# Side-chain replacements in a minibinder against a DUF3127 protein

The target is a DUF3127 domain-containing protein from Bacteroidota. The site lies mostly on its strands, where aromatic and charged side chains sit together, and extends onto a neighbouring loop.

Target sequence: MALSVKGKVDQILKPESGVSRAGKEWSKQEFVIETDEQYPRKVCFTLFGDKVDLVKGLSAGEEVDVSFNLESREYNGRWFHNINAWKIDKVSADGNLPEPPPEFGMDDIPPEPSEDSAGDLPF

The binder is a helical minibinder of 88 residues, starting from this sequence: GPEEMMAMFEKIFDMIMFYMNELRDSGLSAKKVRKKAAKYKKDLEDFAGEQGEEFRDFVKEAFGSEAEDYIQELAAAEAAASGAPNNQ

This is the structural model for those sequences.
């Protein structure tokens, strides 16, 4: 089951990379969004390997829908966590998207055309 | 110091997740995943062991358990799928 969350890009952190002793190239980049909720929260996602390319062309302030996996591992009474992003879709009000829904129980009702404002021009 | 030790555990955890993601995204059979996981485990154990034995132990436990669980899950899925007719 895929997990996803919508929000605005808060920051894109510095990429990290290296080469293992066996010659395996690895790379990591983190980015932070602020979720699109009544009480916005910051979420720091990790991109690994070729998924690092997903932040190319992404800028702070852009609205996105991030698909991710959650994983935790316990070791000696301590939990380690990973929020691993694998897809980033730009969602800001372009294409066929409705207005951003609050994600809780909302239906998508397209607004009326501007024709109904003919008698009240916002000029 | 203790902050440097925790940072190393976090780095090794990130590398474990990187390698596990590579295995999960590989599209390989359970047999081929087992072979590749053994190579990844050795590589990661070598790096971790250079930093300290506790880090090597972390890799043995965390990567070993996670990879084995994935391999067994994948093999079970392949067995269920192989209930289809044999390719003649």
């Amino acid at each position: 089951m895929a997990l996803s969350v919508k929000g605005k890009v808060d920051q894109i952190l510095k990429p990290e990379s290296g080469v293992s002793r066996a010659g395996k190239e690895w790379s990591k980049q983190e980015f932070v969004i602020e979720t699109d909720e009544q009480y916005p929260r910051k979420v720091c996602f990790t991109l690994f390997g070729d998924k690092v390319d997903l932040v190319k062309g992404l800028s702070a302030g852009e609205e996105v829908d991030v698909s991710f996996n959650l994983e935790s591992r316990e070791y000696n009474g301590r939990w380690f966590h990973n929020i691993n992003a694998w897809k980033i879709d730009k969602v800001s009000a372009d294409g066929n998207l409705p207005e951003p829904p609050p994600e809780f129980g909302m239906d998508d009702i397209p607004p009326e055309p501007s024709e109904d404002s003919a008698g009240d021009l916002p000029f | 110091g203790p902050e440097e030790m925790m940072a190393m555990f976090e780095k090794i955890f990130d590398m474990i997740m990187f390698y596990m993601n590579e295995l999960r995204d590989s599209g390989l059979s359970a047999k081929k995943v087992r072979k590749k996981a053994a190579k990844y485990k050795k590589d990661l154990e070598d790096f971790a062991g250079e930093q300290g034995e506790e880090f090597r132990d972390f890799v043995k436990e965390a990567f070993g358990s996670e990879a084995e669980d994935y391999i067994q899950e994948l093999a079970a899925a392949e067995a269920a799928a192989s209930g289809a007719p044999n390719n003649q």

All structures and outcomes here are computed predictions, and none has been tested experimentally. Each trial makes replacements in the best design so far, called the template, and is compared with it.

## Around target Y75 and W26

In trial 1, the D57E variant is predicted to keep the template's affinity. Aspartate here on helix 3 only grazes target Y75, and the longer glutamate does the same. The template is unchanged.

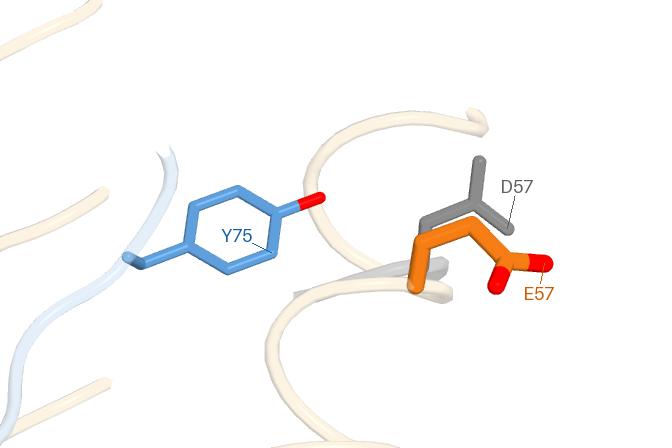
D57E beside target Y75, with the old side chain in gray, the new one in orange and the target residue in blue. Dashes in these pictures mark polar contacts in a single prediction; the text follows the consensus of the predictions, so the two can differ.

In trial 2, K11R leaves the modelled binder about as sticky as before. The helix 1 lysine has no lasting target contact, and arginine merely brushes target W26, apparently too lightly to matter. K11 stays.

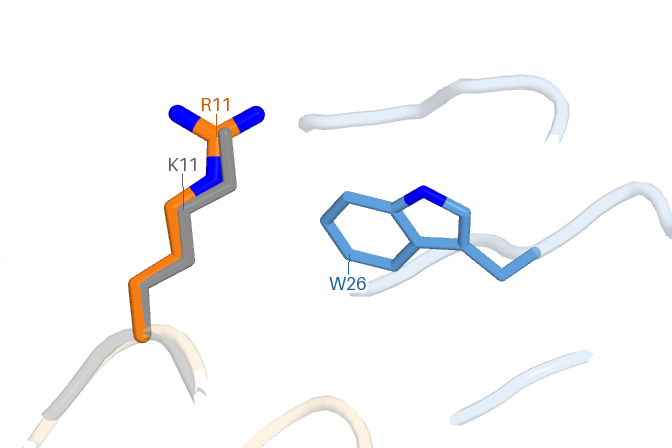
K11R near target W26, with the old binder superimposed on the new pose.

## Aromatic packing and the surrounding charges

Trial 3, F18Y/E66I, gives a better predicted binder than the template. On helix 1, tyrosine keeps phenylalanine's packing against target W26, F48 and G49, though not K24. On helix 3, E66 forms a salt bridge with target R73 but sits near the like-charged target E71. Isoleucine gives up both the bridge and the repulsion while still resting against R73.

Elsewhere, binder S65 gains a hydrogen bond to target R73, and binder D14 comes near target E30. This trial cannot divide the credit between the replacements, and both enter the template.

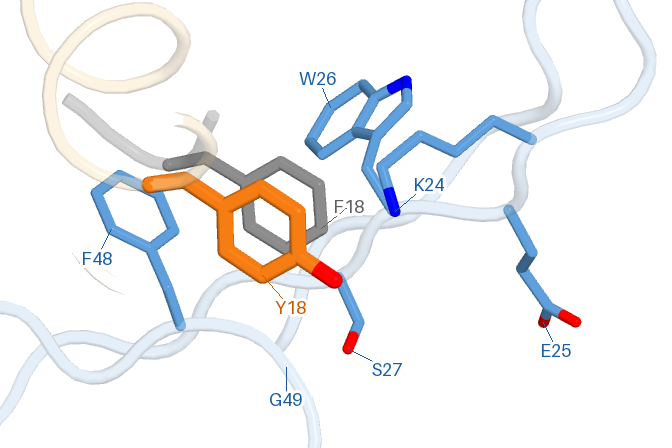
F18Y among target K24, E25, W26, S27, F48 and G49.

In trial 4, E50D/E54D is expected to leave affinity about where it is. The shorter acid at position 50 on helix 2 still pairs with target R21, and position 54 still skims target Y75. Added contacts from binder D43 and D46 to the target loop bring no clear benefit, so neither replacement is kept.

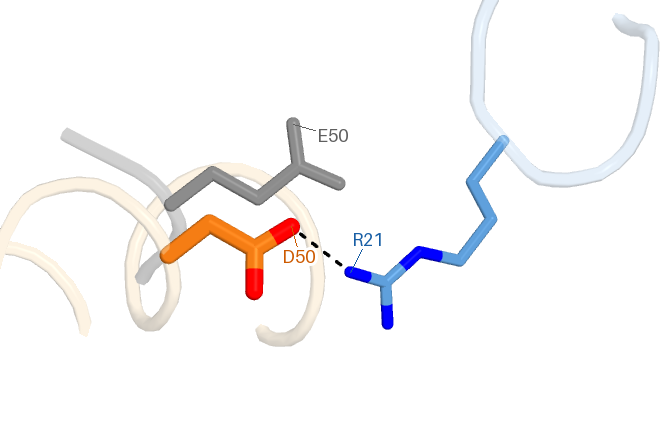
E50D beside target R21.

In trial 5, D14Y/D69Q makes the binder less sticky in the prediction. Tyrosine on helix 1 lies against target K28 and F48 but cannot form aspartate's salt bridge to K28. Glutamine on helix 3 loses the bridge from D69 to target R73. Either lost charge pair could explain the decline, and both aspartates stay.

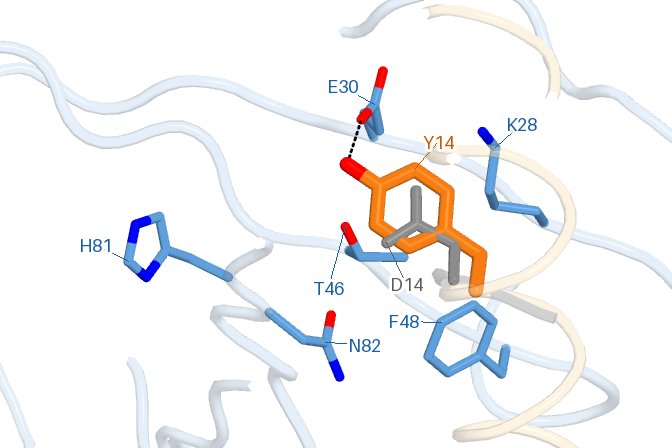
D14Y with target K28, E30, T46, F48, H81 and N82.

## The R73–Y75 strand and the R21 loop of the target

Trial 6, A62I, yields a better computed binder than the template. Alanine on helix 3 makes no consistent contact, whereas isoleucine reaches target R73 and Y75. The larger hydrophobic group probably fills space between the arginine's aliphatic stem and the tyrosine ring. A62I is carried forward.

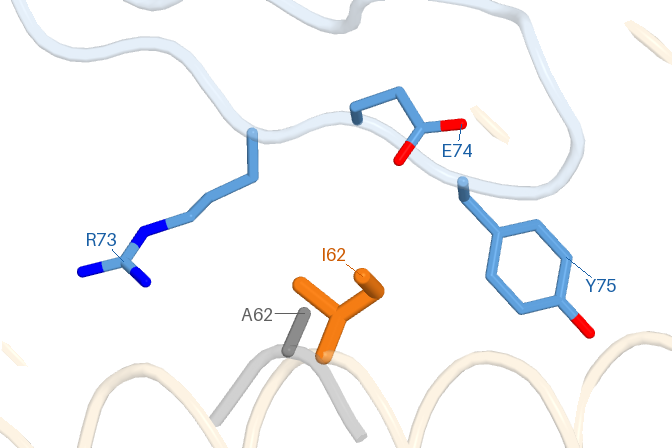
A62I beside target R73, E74 and Y75.

In trial 7, the F47E variant is predicted to gain affinity. Phenylalanine on helix 2 has no stable partner on the target. Glutamate settles against target S20 and R21 and hydrogen-bonds to the R21 backbone, suggesting that this loop suits a side chain able to accept a hydrogen bond.

More distant changes may contribute. Binder N21 gains a hydrogen bond to target N84, and binder D25 a salt bridge to target K51. Meanwhile binder D14 stops packing against target K28, and binder D43 and S65 lose their hydrogen bonds to target S20 and R73, respectively. F47E joins the template.

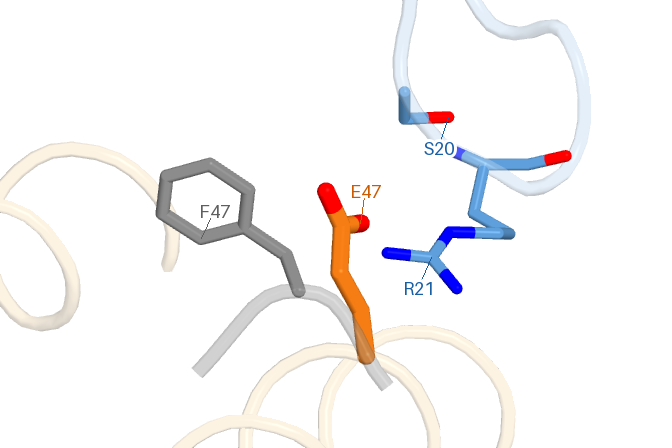
F47E next to target S20 and R21.

## In and around the target's F80 patch

In trial 8, F13T renders the modelled binder far less sticky. The phenylalanine on helix 1 nestles against target R73, F80 and H81, a broad surface that small, polar threonine presumably cannot cover. The variant cannot be placed reliably on the target, so its contacts are unknown. F13 stays.

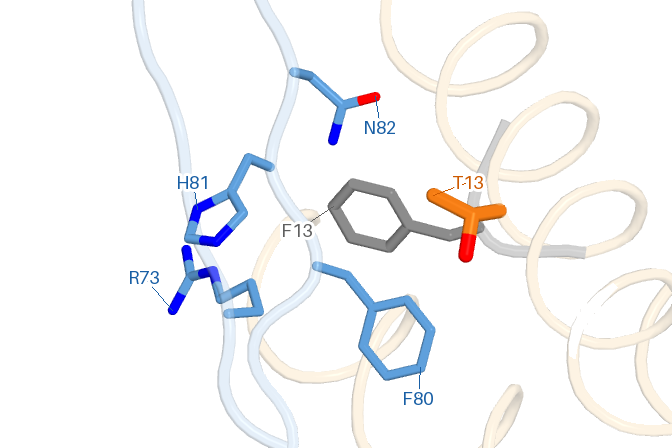
F13T with target R73, F80, H81 and N82.

Trial 9, S65W, gives a worse predicted binder and is dropped. Serine on helix 3 hardly reaches target R73, while tryptophan packs against it, so added contact alone does not ensure a gain. Binder D14 also moves near the like-charged target E30, but the contacts do not clearly explain the loss.

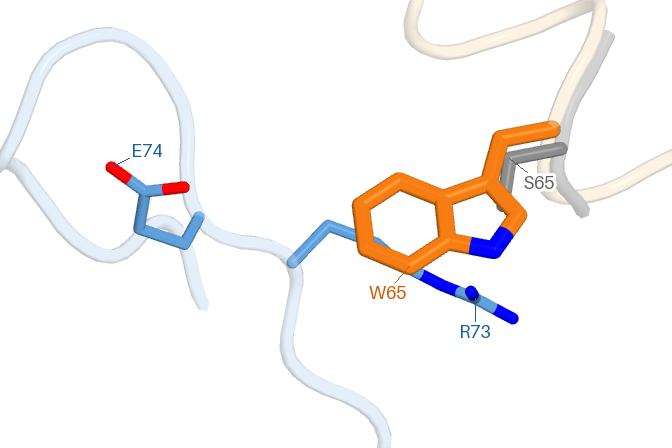
S65W beside target R73 and E74.

In trial 10, the D57L variant is expected to roughly match the template's affinity. Leucine only grazes target Y75, as aspartate and glutamate do, so this position seems peripheral. Binder D46 gains a backbone hydrogen bond to target R21 without evident benefit, and the template stands.

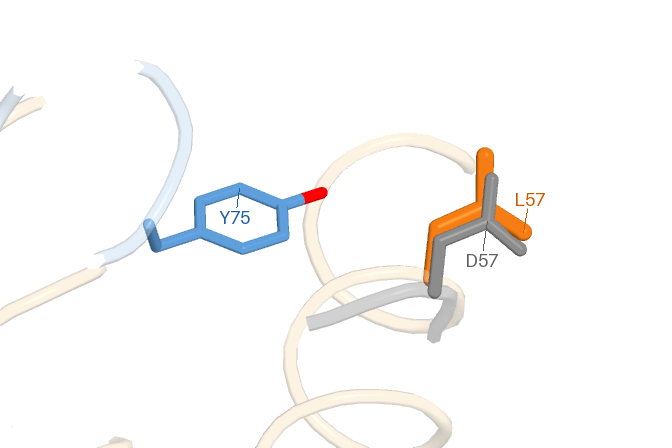
D57L near target Y75.

In trial 11, D14K/F58R makes the binder much less sticky in the prediction. Lysine loses D14's salt bridge to target K28 and only brushes target T46, F48, H81 and N82. On helix 3, arginine keeps F58's contact with target Y75 and pairs with target E74, but loses target F80.

The binder shifts, and its M15, Y18 and N21 lose contacts with target W26, E25 and N84, respectively. New packing by binder M6 and F13 does not appear to compensate. The charge reversal, the missing ring or both could be responsible, and neither replacement is kept.

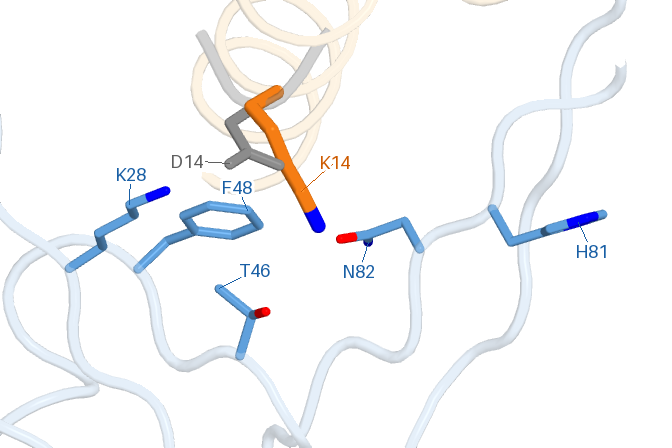
D14K with target K28, T46, F48, H81 and N82.

Trial 12, E10I, is computed to be about as good a binder as the template. Isoleucine on helix 1 keeps glutamate's packing against target F80 but loses its salt bridge to target R78. The bridge from binder D25 to target K51 also goes, so neither looks essential. E10 stays.

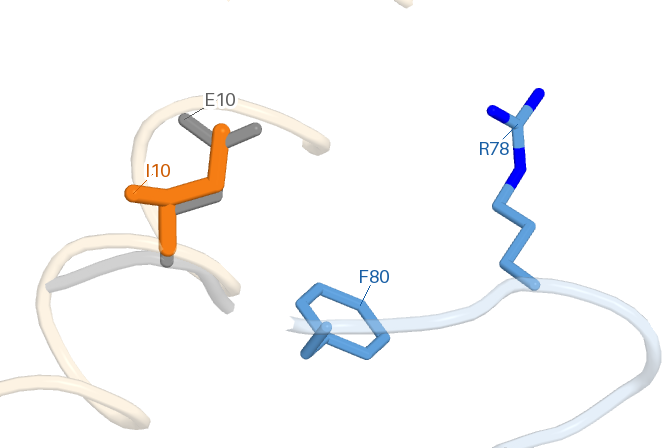
E10I beside target R78 and F80.

## Target E71 and R73, and the wider rim

In trial 13, the R24N/I62K variant is predicted to lose a great deal of affinity. The template's R24, on helix 1, pairs with target E71, while its I62 lies against target R73 and Y75. The variant has no dependable bound arrangement. Removing a salt bridge and putting a positive charge beside R73 are both plausible causes, and the pair is discarded.

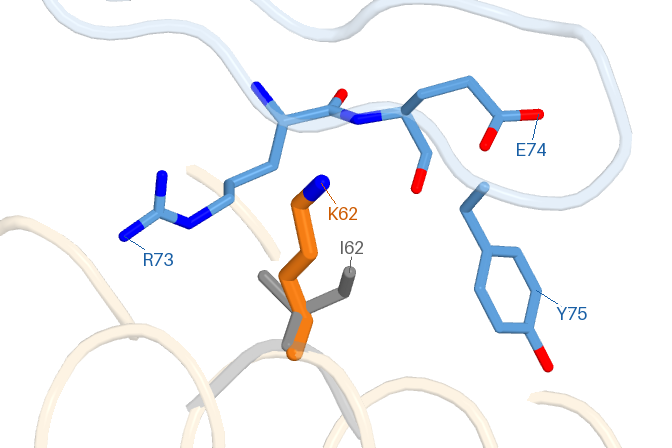
I62K near target R73, E74 and Y75, with the variant superimposed on the earlier design's pose.

In trial 14, I66H leaves the modelled binder far less sticky. Histidine keeps isoleucine's packing against target R73 and even adds a hydrogen bond to it. That bond may not repay the cost of shielding a polar ring from water, or the shape may fit poorly. I66 stays.

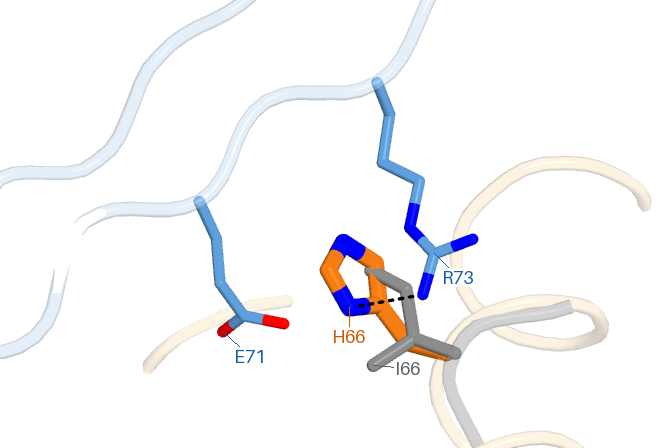
I66H beside target E71 and R73.

Trial 15, I66E, produces a much worse predicted binder and is rejected. Restoring the starting glutamate brings back both the salt bridge to target R73 and the closeness to negative target E71. Binder S65 again bonds to R73, binder D14 approaches target E30, and binder D25 loses its bridge to target K51. Because binder Y18 is retained, this suggests that E66I contributes to the gain in trial 3.

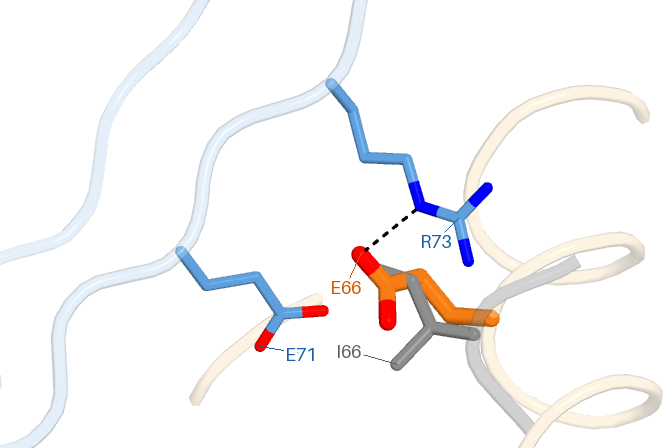
I66E with target E71 and R73.

In trial 16, the E10F/N21T variant is expected to hold about the same affinity. Phenylalanine, like isoleucine, keeps contact with target F80 without the bridge to target R78. Further along helix 1, threonine preserves asparagine's hydrogen bond to target N84 and adds packing against target F48. The template does not change.

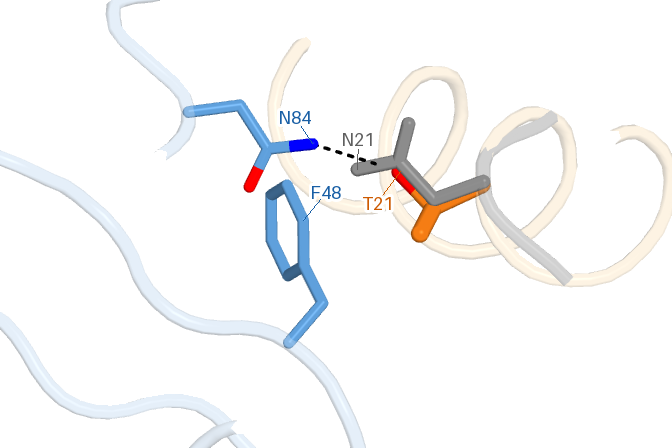
N21T beside target F48 and N84.

In trial 17, E47W/E54R makes the binder less sticky in the prediction. Tryptophan merely skims target R21, giving up glutamate's loop packing and backbone hydrogen bond. Position 54 grazes target Y75 either way, and contacts around binder F13 and D14 also change. The weaker hold on the loop is the likelier cause, though the trial does not isolate it. Neither replacement is kept.

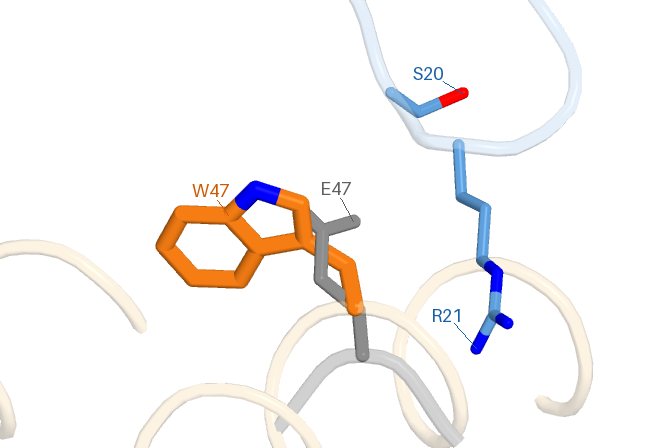
E47W next to target S20 and R21.

Trial 18, I66Q, gives a far worse computed binder than the template. Glutamine still lies against target R73 and adds a hydrogen bond to target E71, while binder S65 bonds to R73. Since glutamine is neutral, repulsion cannot explain every loss at position 66. A preference for a nonpolar, branched side chain fits the histidine, glutamate and glutamine results alike. I66 stays.

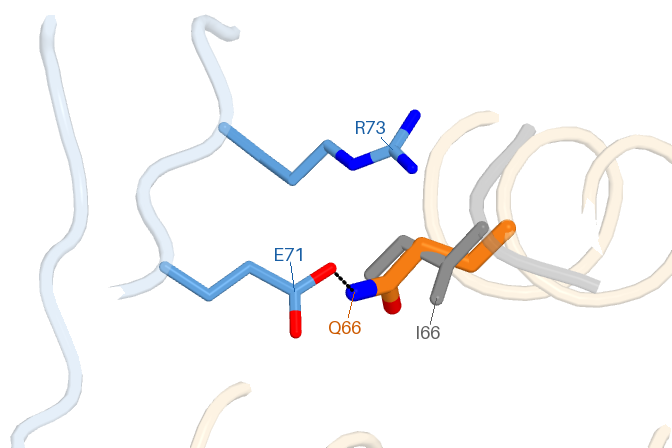
I66Q beside target E71 and R73.

## The whole interface

The best design overall carries F18Y/F47E/A62I/E66I and is predicted to bind far better than the start, with a confidently modelled interface.

Final sequence: GPEEMMAMFEKIFDMIMYYMNELRDSGLSAKKVRKKAAKYKKDLEDEAGEQGEEFRDFVKEIFGSIAEDYIQELAAAEAAASGAPNNQ

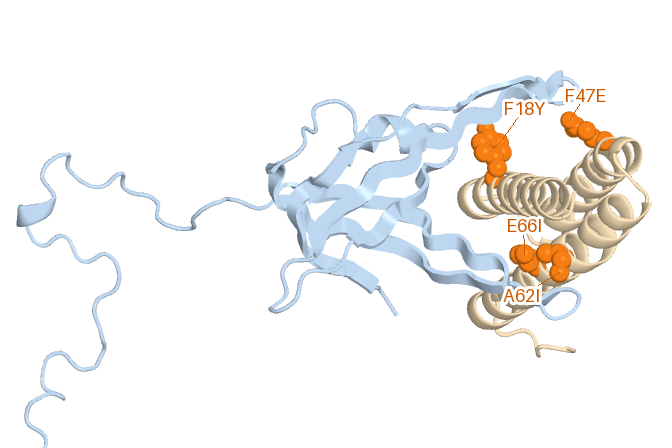
The final complex, with the target in pale blue, the binder in pale orange and side chains that differ from the start as orange spheres.

The predictions favor a hydrophobic face against target R73, Y75 and F80. The clearest evidence is for an aromatic ring at binder position 13 and isoleucine at 62 and 66, so even the charged R73 is well served by nonpolar packing. Binder F58 extends this face and binder Y18 covers target W26 and F48, though neither is tested alone. At the target's S20–R21 loop, glutamate is favored at binder position 47, where it can hydrogen-bond to the backbone.

Around these contacts, the predictions favor keeping binder D14, R24 and D69 opposite target K28, E71 and R73, although that evidence comes from paired replacements. Binder positions 10, 11, 21, 50 and 57 tolerate the changes tried. The models disfavor threonine at 13, tryptophan at 65, large aromatics at 47 and polar side chains at 66, even ones that add a hydrogen bond or salt bridge.